Minibinder designs against a DUF3231 family protein

The binder covers a mostly helical face of a DUF3231 family protein from Bacillales, where aromatic and aliphatic side chains are interspersed with lysines and serines and bordered by loops. The target sequence may be one domain of the protein.

Target: MTTLEKTHLTATEMGKLWATHVSNTMATCVISHFLKHVDDPEIKKIVEYASGLCGEIIQDIETIFQQADFPIPVGFTDQDVNLEAPRLFEDEFYLHYLQYSGKAGMSIYSVAVPLVTRKDIRDFFIRRLYDTAKLAAMVNDALIQKGALMNAPVIQPPTGVHFVEN

Starting binder: MSDSDDDFEGDEMMYFDLKLDFILKFGKNNSEELKKRIKEIRKDFKEFLKELDEAEENGDDEKFFELLENYLTREYKRLLDLFFEAFR

The predicted pose of the binder on its target:
């Protein structure tokens, strides 16, 4: 593997990495506000995990762009959030936000895997898909523990198909 | 009538839709004005993604980069601003 191969990005690779950077910097702005106000220690651990994951994703993407001699996206910064704003949410809200954000992130990462050609970029999206699935599991378990997970309707097994007689 | 399930446009739209659906489901300020803005933002983002996809398909690298650099963050900014407005 040579430095020359790491300096090329397909348009699809560049676009997916760029969009992922922007979306994770946006998520960082929101989660930084959550961190100022979260009280429940178990929810705080989950919010901290999500914050760390966003930071790692951002750093990995910036490293890829730097190695390709590509501009680093600006994305969102701490200027895009008012950290002095008062508490807006109950701690349980943070779980719902992270649940939706995890679904959104996994939709991007799972589709990116078959679309990229460089092995290191594909491995990045595979790893971040797994990391986000771990976040989703932590969020789901916390919602269950708090009695806040909305039960989806179960599907009943078929009682039979093509009953001829009884 | 189903759009092509081309790879870039579909998953980025799903990302955006999930964020907008969250605002609709959990937002405290669910006025008709907010709902109208959500529809406009969703429509505009879909149009942006079509423009991005066309630039990629045509091999217009300068336009593809220009769209990402100059406009993608603006679209996400509308989403971020709406998020904090809906819960204020």
């Amino acid at each position: 593997m040579t430095t020359l191969e790491k300096t090329h990005l397909t348009a699809t690779e560049m676009g997916k990495l760029w969009a992922t950077h922007v979306s994770n910097t946006m998520a960082t702005c929101v989660i930084s506000h959550f961190l100022k106000h979260v009280d429940d220690p178990e929810i705080k651990k989950i919010v901290e995990y999500a914050s760390g994951l966003c930071g790692e994703i951002i750093q990995d993407i910036e490293t890829i762009f730097q190695q390709a001699d590509f501009p680093i996206p600006v994305g969102f910064t701490d200027q895009d959030v008012n950290l002095e704003a008062p508490r807006l949410f109950e701690d349980e809200f943070y779980l719902h936000y992270l649940q939706y954000s995890g679904k959104a992130g996994m939709s991007i990462y799972s589709v990116a895997v078959p679309l990229v050609t460089r092995k290191d970029i594909r491995d990045f999206f595979i790893r971040r898909l797994y990391d986000t699935a771990k976040l989703a599991a932590m969020v789901n378990d916390a919602l269950i523990q708090k009695g806040a997970l909305m039960n989806a309707p179960v599907i009943q097994p078929p009682t039979g198909v093509h009953f001829v007689e009884n | 009538m189903s759009d092509s399930d081309d790879d870039f446009e579909g998953d980025e739209m799903m990302y955006f839709d999930l964020k907008l659906d969250f605002i609709l489901k959990f937002g405290k300020n669910n006025s008709e004005e907010l709902k109208k803005r959500i529809k406009e933002i969703r429509k505009d983002f879909k149009e942006f993604l079509k423009e991005l996809d066309e630039a990629e398909e045509n091999g217009d690298d300068e336009k593809f980069f220009e769209l990402l650099e100059n406009y993608l963050t603006r679209e996400y900014k509308r989403l971020l601003d709406l998020f904090f407005e809906a819960f204020r």

The 88-residue binder meets this surface mainly with its first and third helices. Each design edits the incumbent, the best binder so far, and is compared with it. All structures and binding effects here are computational predictions, with no experimental measurements behind them.

Design 1. Consider Thr73Leu: relative to the starting binder, predicted affinity is raised. In the third helix, the threonine rests against target Phe76. Leucine keeps that contact and also reaches target Gly75, so a longer, fully nonpolar side chain probably covers this loop better. The edit is carried forward.

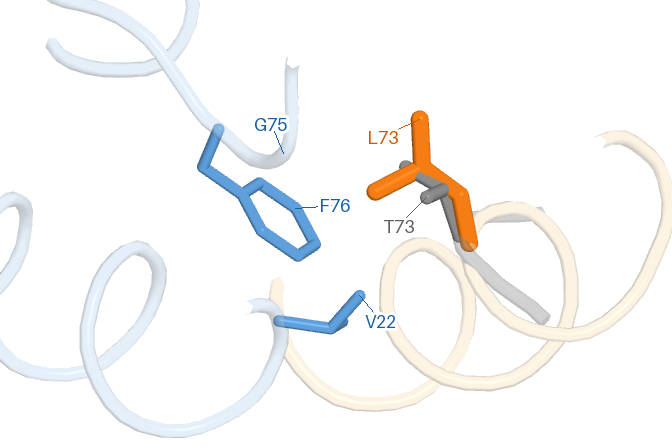
Thr73Leu beside target Val22, Gly75 and Phe76, with the old side chain gray, the new one orange and target residues blue. Only one of the repeated predictions is pictured each time, with dashes for its possible hydrogen bonds; the text goes by what most predictions agree on, which may be fewer bonds.

Design 2. Consider Phe22Leu, which improves modelled binding. Both side chains at this first-helix position lie against target Phe93, His96, Tyr97 and Tyr100. With leucine in place, binder Leu18 gains contact with target Tyr100, and binder Phe26 with target Phe93. The smaller residue may let its neighbours settle closer to this aromatic cluster. This design becomes the incumbent.

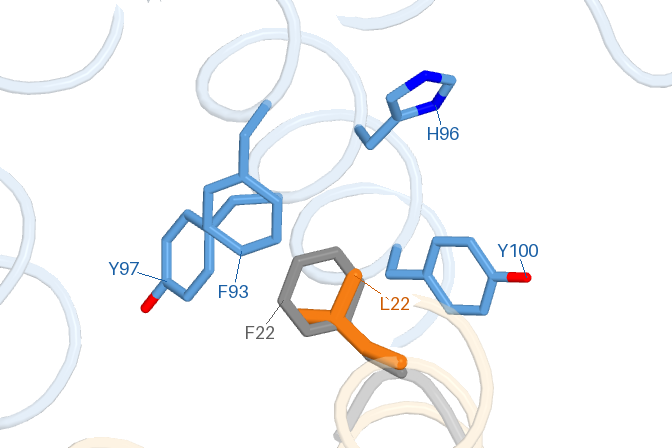
Phe22Leu among target Phe93, His96, Tyr97 and Tyr100.

Design 3. With Asp21Leu, the binder is predicted to hold the target about as firmly. The first-helix aspartate only grazes target Tyr100, whereas leucine sits against it. However, binder Leu18 loses its contact with that ring, and binder Asp11 and Tyr15 also give up some packing, so gains and losses may cancel. The incumbent stays.

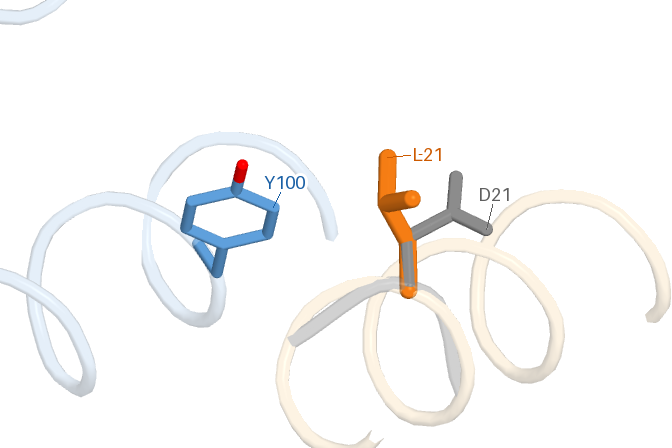
Asp21Leu next to target Tyr100.

Design 4. Introduce Phe83Tyr and the result is a decline in computed binding. In the third helix, the phenylalanine nestles among target Val30, Phe89, Phe93 and Tyr97. Tyrosine retains only Tyr97, and neighbouring binder Phe84 loses target Val30. This hydrophobic pocket seems to offer neither room nor a hydrogen-bond partner for the added hydroxyl. The edit is dropped.

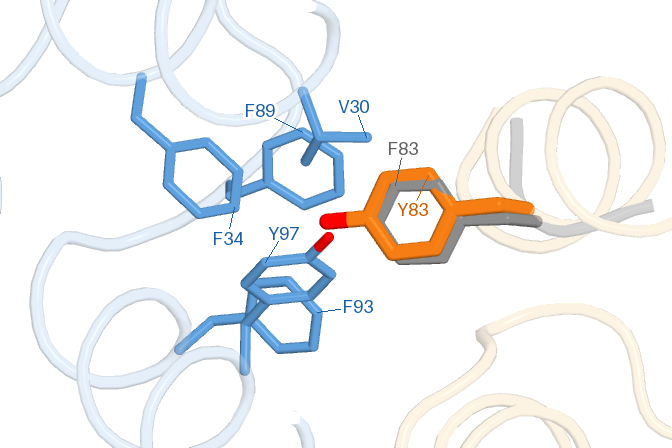
Phe83Tyr with target Val30, Phe34, Phe89, Phe93 and Tyr97.

Design 5. If the binder is edited by Glu12Gln/Tyr15Val/Glu69Val, it is expected to bind about as strongly. In the first helix, Gln12 gives up a salt bridge to target Lys16, and Val15 keeps target Ile108 but not the tyrosine's contacts with Ser23, Met26 and Ala104. In the third, Val69 leans on target Trp18 as the glutamate does. New packing by binder Phe8 and Met14 may offset the losses. The incumbent is unchanged.

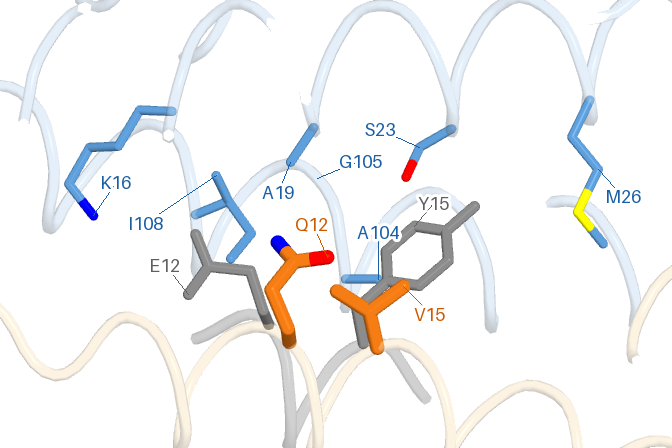
Tyr15Val and Glu12Gln near target Lys16, Ser23, Met26, Ala104 and Ile108.

Design 6. Consider Lys28His: predicted affinity is neither clearly raised nor lowered. From the loop after the first helix, the lysine hydrogen-bonds to the backbone of target Leu88, a residue that histidine only brushes. The bond appears to be worth little, perhaps because water competes for it at the rim of the interface. Lys28 stays.

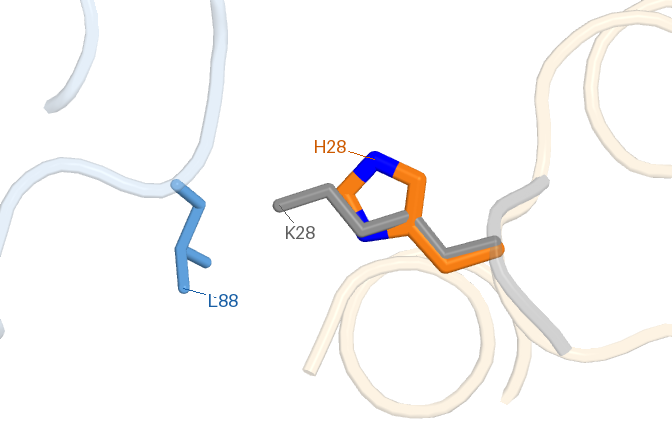
Lys28His beside target Leu88.

Design 7. Consider Tyr15Gln/Leu68Ile/Tyr76Gln, which greatly worsens predicted binding. No reliable bound arrangement emerges, so the new contacts are unknown. In the incumbent, binder Tyr15 and Tyr76 both cover target Ser23 and Met26, while binder Leu68 lies on target Met14, Gly15 and Trp18. Replacing both rings with polar glutamines plausibly strips the middle of the interface, and β-branched isoleucine may suit the helix less well, but no single edit can be blamed. None is kept.

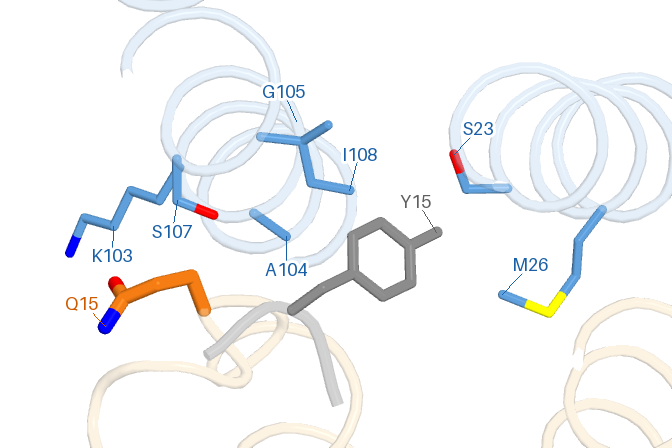
Tyr15Gln, with the variant laid onto the earlier design's pose, near target Ser23, Met26, Ala104 and Ile108.

Design 8. With Leu18Val/Lys25His/Phe65Tyr, the modelled binder holds the target less firmly. In the first helix, the shorter Val18 keeps target Tyr100 and Ala104 but misses Lys103. His25 preserves the lysine's hydrogen bond to target Tyr100 but loses Met150. In the third helix, Tyr65 retains the phenylalanine's partners, target Met14, Trp18 and Pro71. Thinner first-helix packing is a possible cause, though the edits are not separated. The incumbent stands.

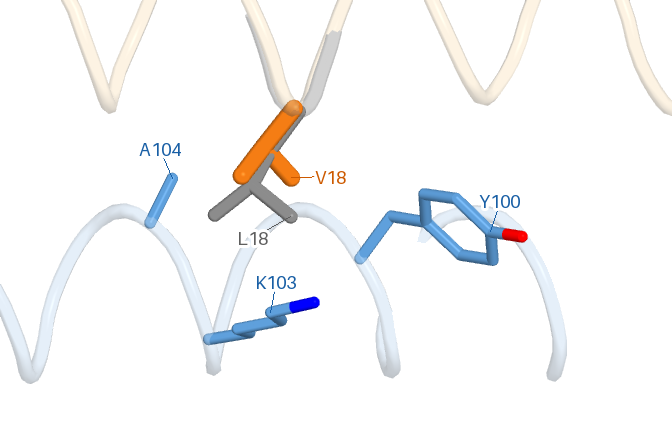
Leu18Val against target Tyr100, Lys103 and Ala104.

Design 9. Introduce Tyr15Arg/Leu18Glu/Lys19Met and there is no real shift in computed binding. Along the first helix, Arg15 trades packing on target Met26 and Ala104 for hydrogen bonds to Thr20 and Ser23. Glu18 keeps the leucine's contacts and adds a salt bridge to target Lys103. Met19 lies against target Tyr97, giving up the lysine's hydrogen bonds to Tyr97 and Ser101. This stretch seems to accept long polar residues that find partners. The edits are not retained.

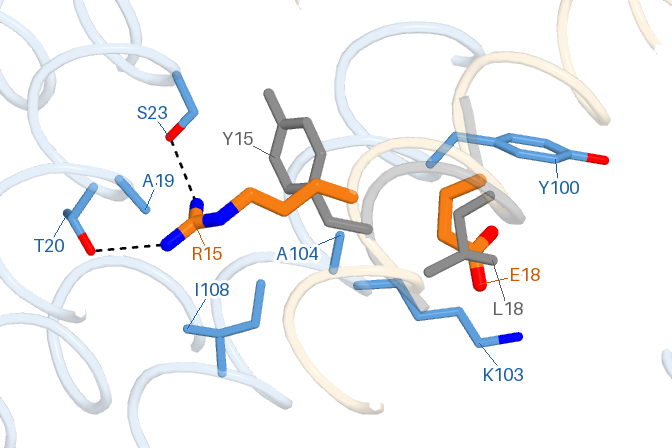
Tyr15Arg and Leu18Glu near target Thr20, Ser23, Lys103, Ala104 and Ile108.

Design 10. If the binder is edited by Glu12Lys, it is expected to bind less strongly. The salt bridge to target Lys16 gives way to two positive charges close together. Since design 5 tolerates a neutral glutamine here, albeit alongside other edits, repulsion is a likelier cause than the missing bridge alone. Glu12 stays.

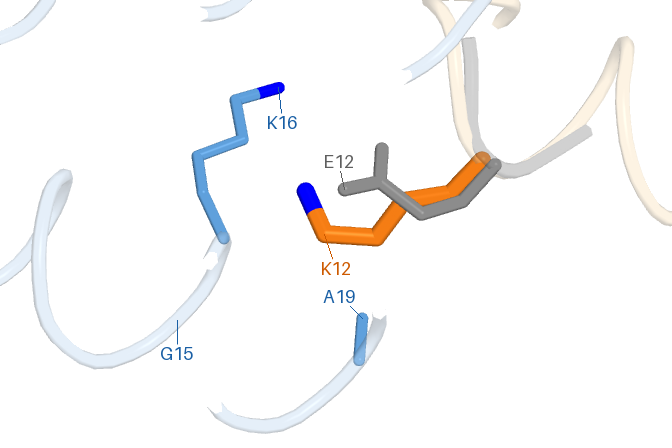
Glu12Lys near target Gly15, Lys16 and Ala19.

Design 11. Consider Tyr76Phe: predicted affinity is essentially unchanged. Either ring at this third-helix position covers target Val22, Ser23, Met26 and Phe76. The ring evidently does the work, with little contribution from the hydroxyl. The incumbent keeps its tyrosine.

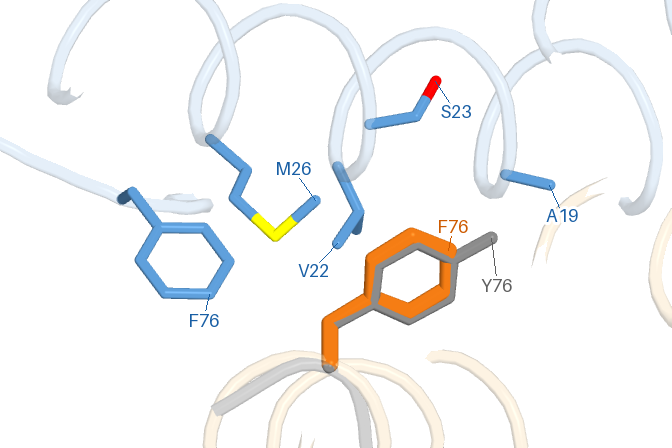
Tyr76Phe against target Val22, Ser23, Met26 and Phe76.

Design 12. Consider Phe65Leu, which leaves modelled binding about where it is. Leucine still touches target Met14 but no longer reaches Trp18 or Pro71, and binder Glu56 loses a hydrogen bond to the backbone of target Thr12. The contacts do not explain why these losses cost so little. The edit is set aside.

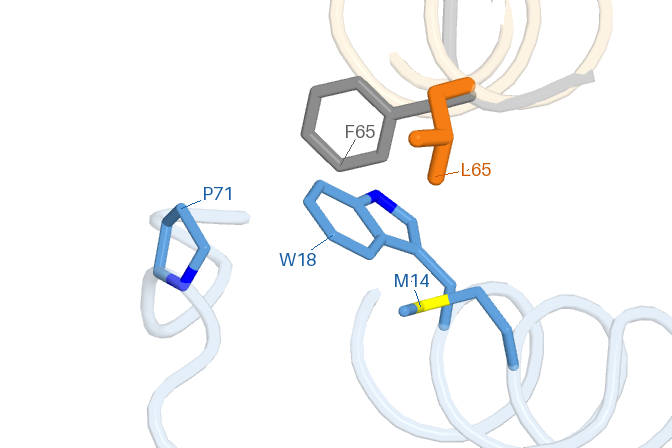
Phe65Leu with target Met14, Trp18 and Pro71.

Design 13. With Phe87Leu, the binder is predicted to hold the target far less firmly. At the end of the third helix, the phenylalanine meets target Phe89 and Phe93. Leucine loses Phe93 and lies against Leu88 and Phe89 instead. Far away, binder Asp11 loses its salt bridge to target Lys16 and its packing on Ile108 and Val111. Such distant changes suggest that the ring anchors the position of the whole binder. Phe87 stays.

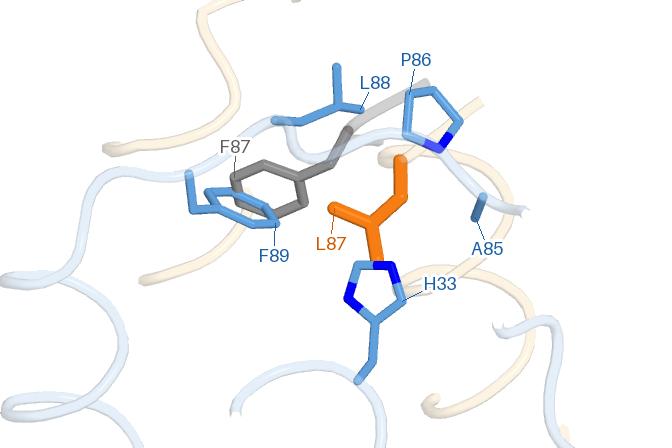
Phe87Leu, with the old binder laid onto the new pose, near target His33, Leu88 and Phe89.

Design 14. Introduce Asp11Gln/Asp21Glu/Asp61Trp and the result is an improvement in computed binding. In the first helix, Gln11 exchanges the salt bridge to target Lys16 for hydrogen bonds to Ser107 and the backbone of Ile108, still packing on Ile108 and Val111. Glu21 both rests on target Tyr100 and hydrogen-bonds to it. In the third helix, Trp61 reaches target Ala11, where the aspartate has no lasting contact. Longer reach may help at each site, despite binder Glu56 losing its hydrogen bonds to target Thr12, but the credit cannot be divided. All three edits are carried forward.

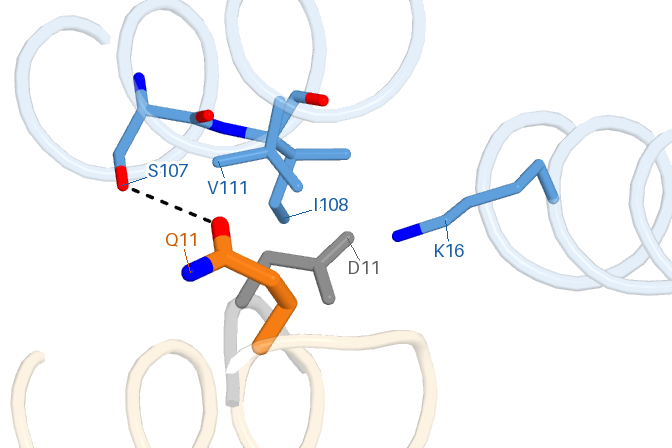
Asp11Gln among target Lys16, Ser107, Ile108 and Val111.

Design 15. If the new incumbent is edited by Glu9Leu/Met14Glu/Tyr76Phe, it is expected to bind about as strongly. In the first helix, Leu9 touches target Lys16, where the glutamate has no consistent partner. Glu14 swaps packing on target Ala104 and Ile108 for a hydrogen bond to Ser107, which binder Gln11 gives up while gaining one to target Lys16. Binder Phe76 again keeps the tyrosine's contacts. These exchanges appear to balance, and the incumbent stays.

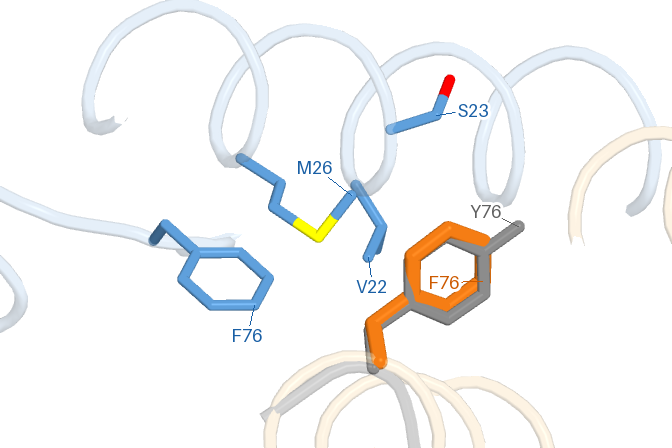
Tyr76Phe with target Val22, Ser23, Met26 and Phe76.

The best binder overall is design 14, which carries Asp11Gln/Asp21Glu/Phe22Leu/Asp61Trp/Thr73Leu. It is predicted to bind far better than the starting binder, with a confidently modelled interface.

Final binder: MSDSDDDFEGQEMMYFDLKLELILKFGKNNSEELKKRIKEIRKDFKEFLKELDEAEENGDWEKFFELLENYLLREYKRLLDLFFEAFR

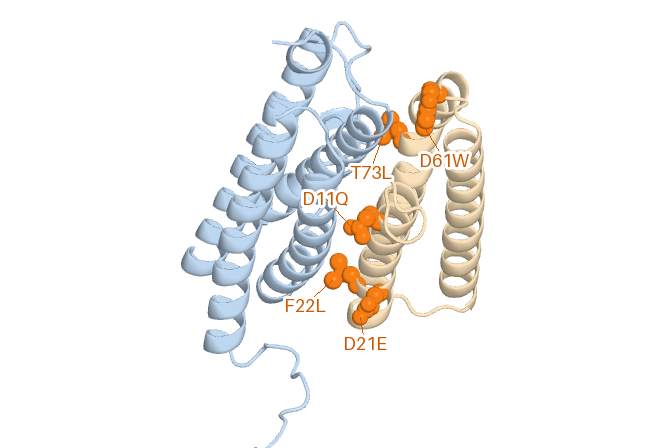
The final complex, with the target pale blue, the binder pale orange and side chains that differ from the start as orange spheres.

Against this target, the predictions favor phenylalanine at binder positions 83 and 87, facing target Phe89 and Phe93. Leucine is preferred to phenylalanine at binder position 22, in the adjoining aromatic cluster, and to threonine at 73, over target Gly75 and Phe76. At binder position 76, either tyrosine or phenylalanine serves to cover target Val22 and Met26. Gln11, Glu21 and Trp61 are favored as a set, reaching target Ser107, Tyr100 and Ala11 respectively. Binder positions 28 and 65 allow some variation, as do 15, 18 and 19 in certain combinations.

The predictions argue against a hydroxyl at binder position 83, leucine at 87 and a positive charge at 12, beside target Lys16. They also disfavor the combinations Tyr15Gln/Leu68Ile/Tyr76Gln and Leu18Val/Lys25His/Phe65Tyr, although the edits responsible remain unresolved.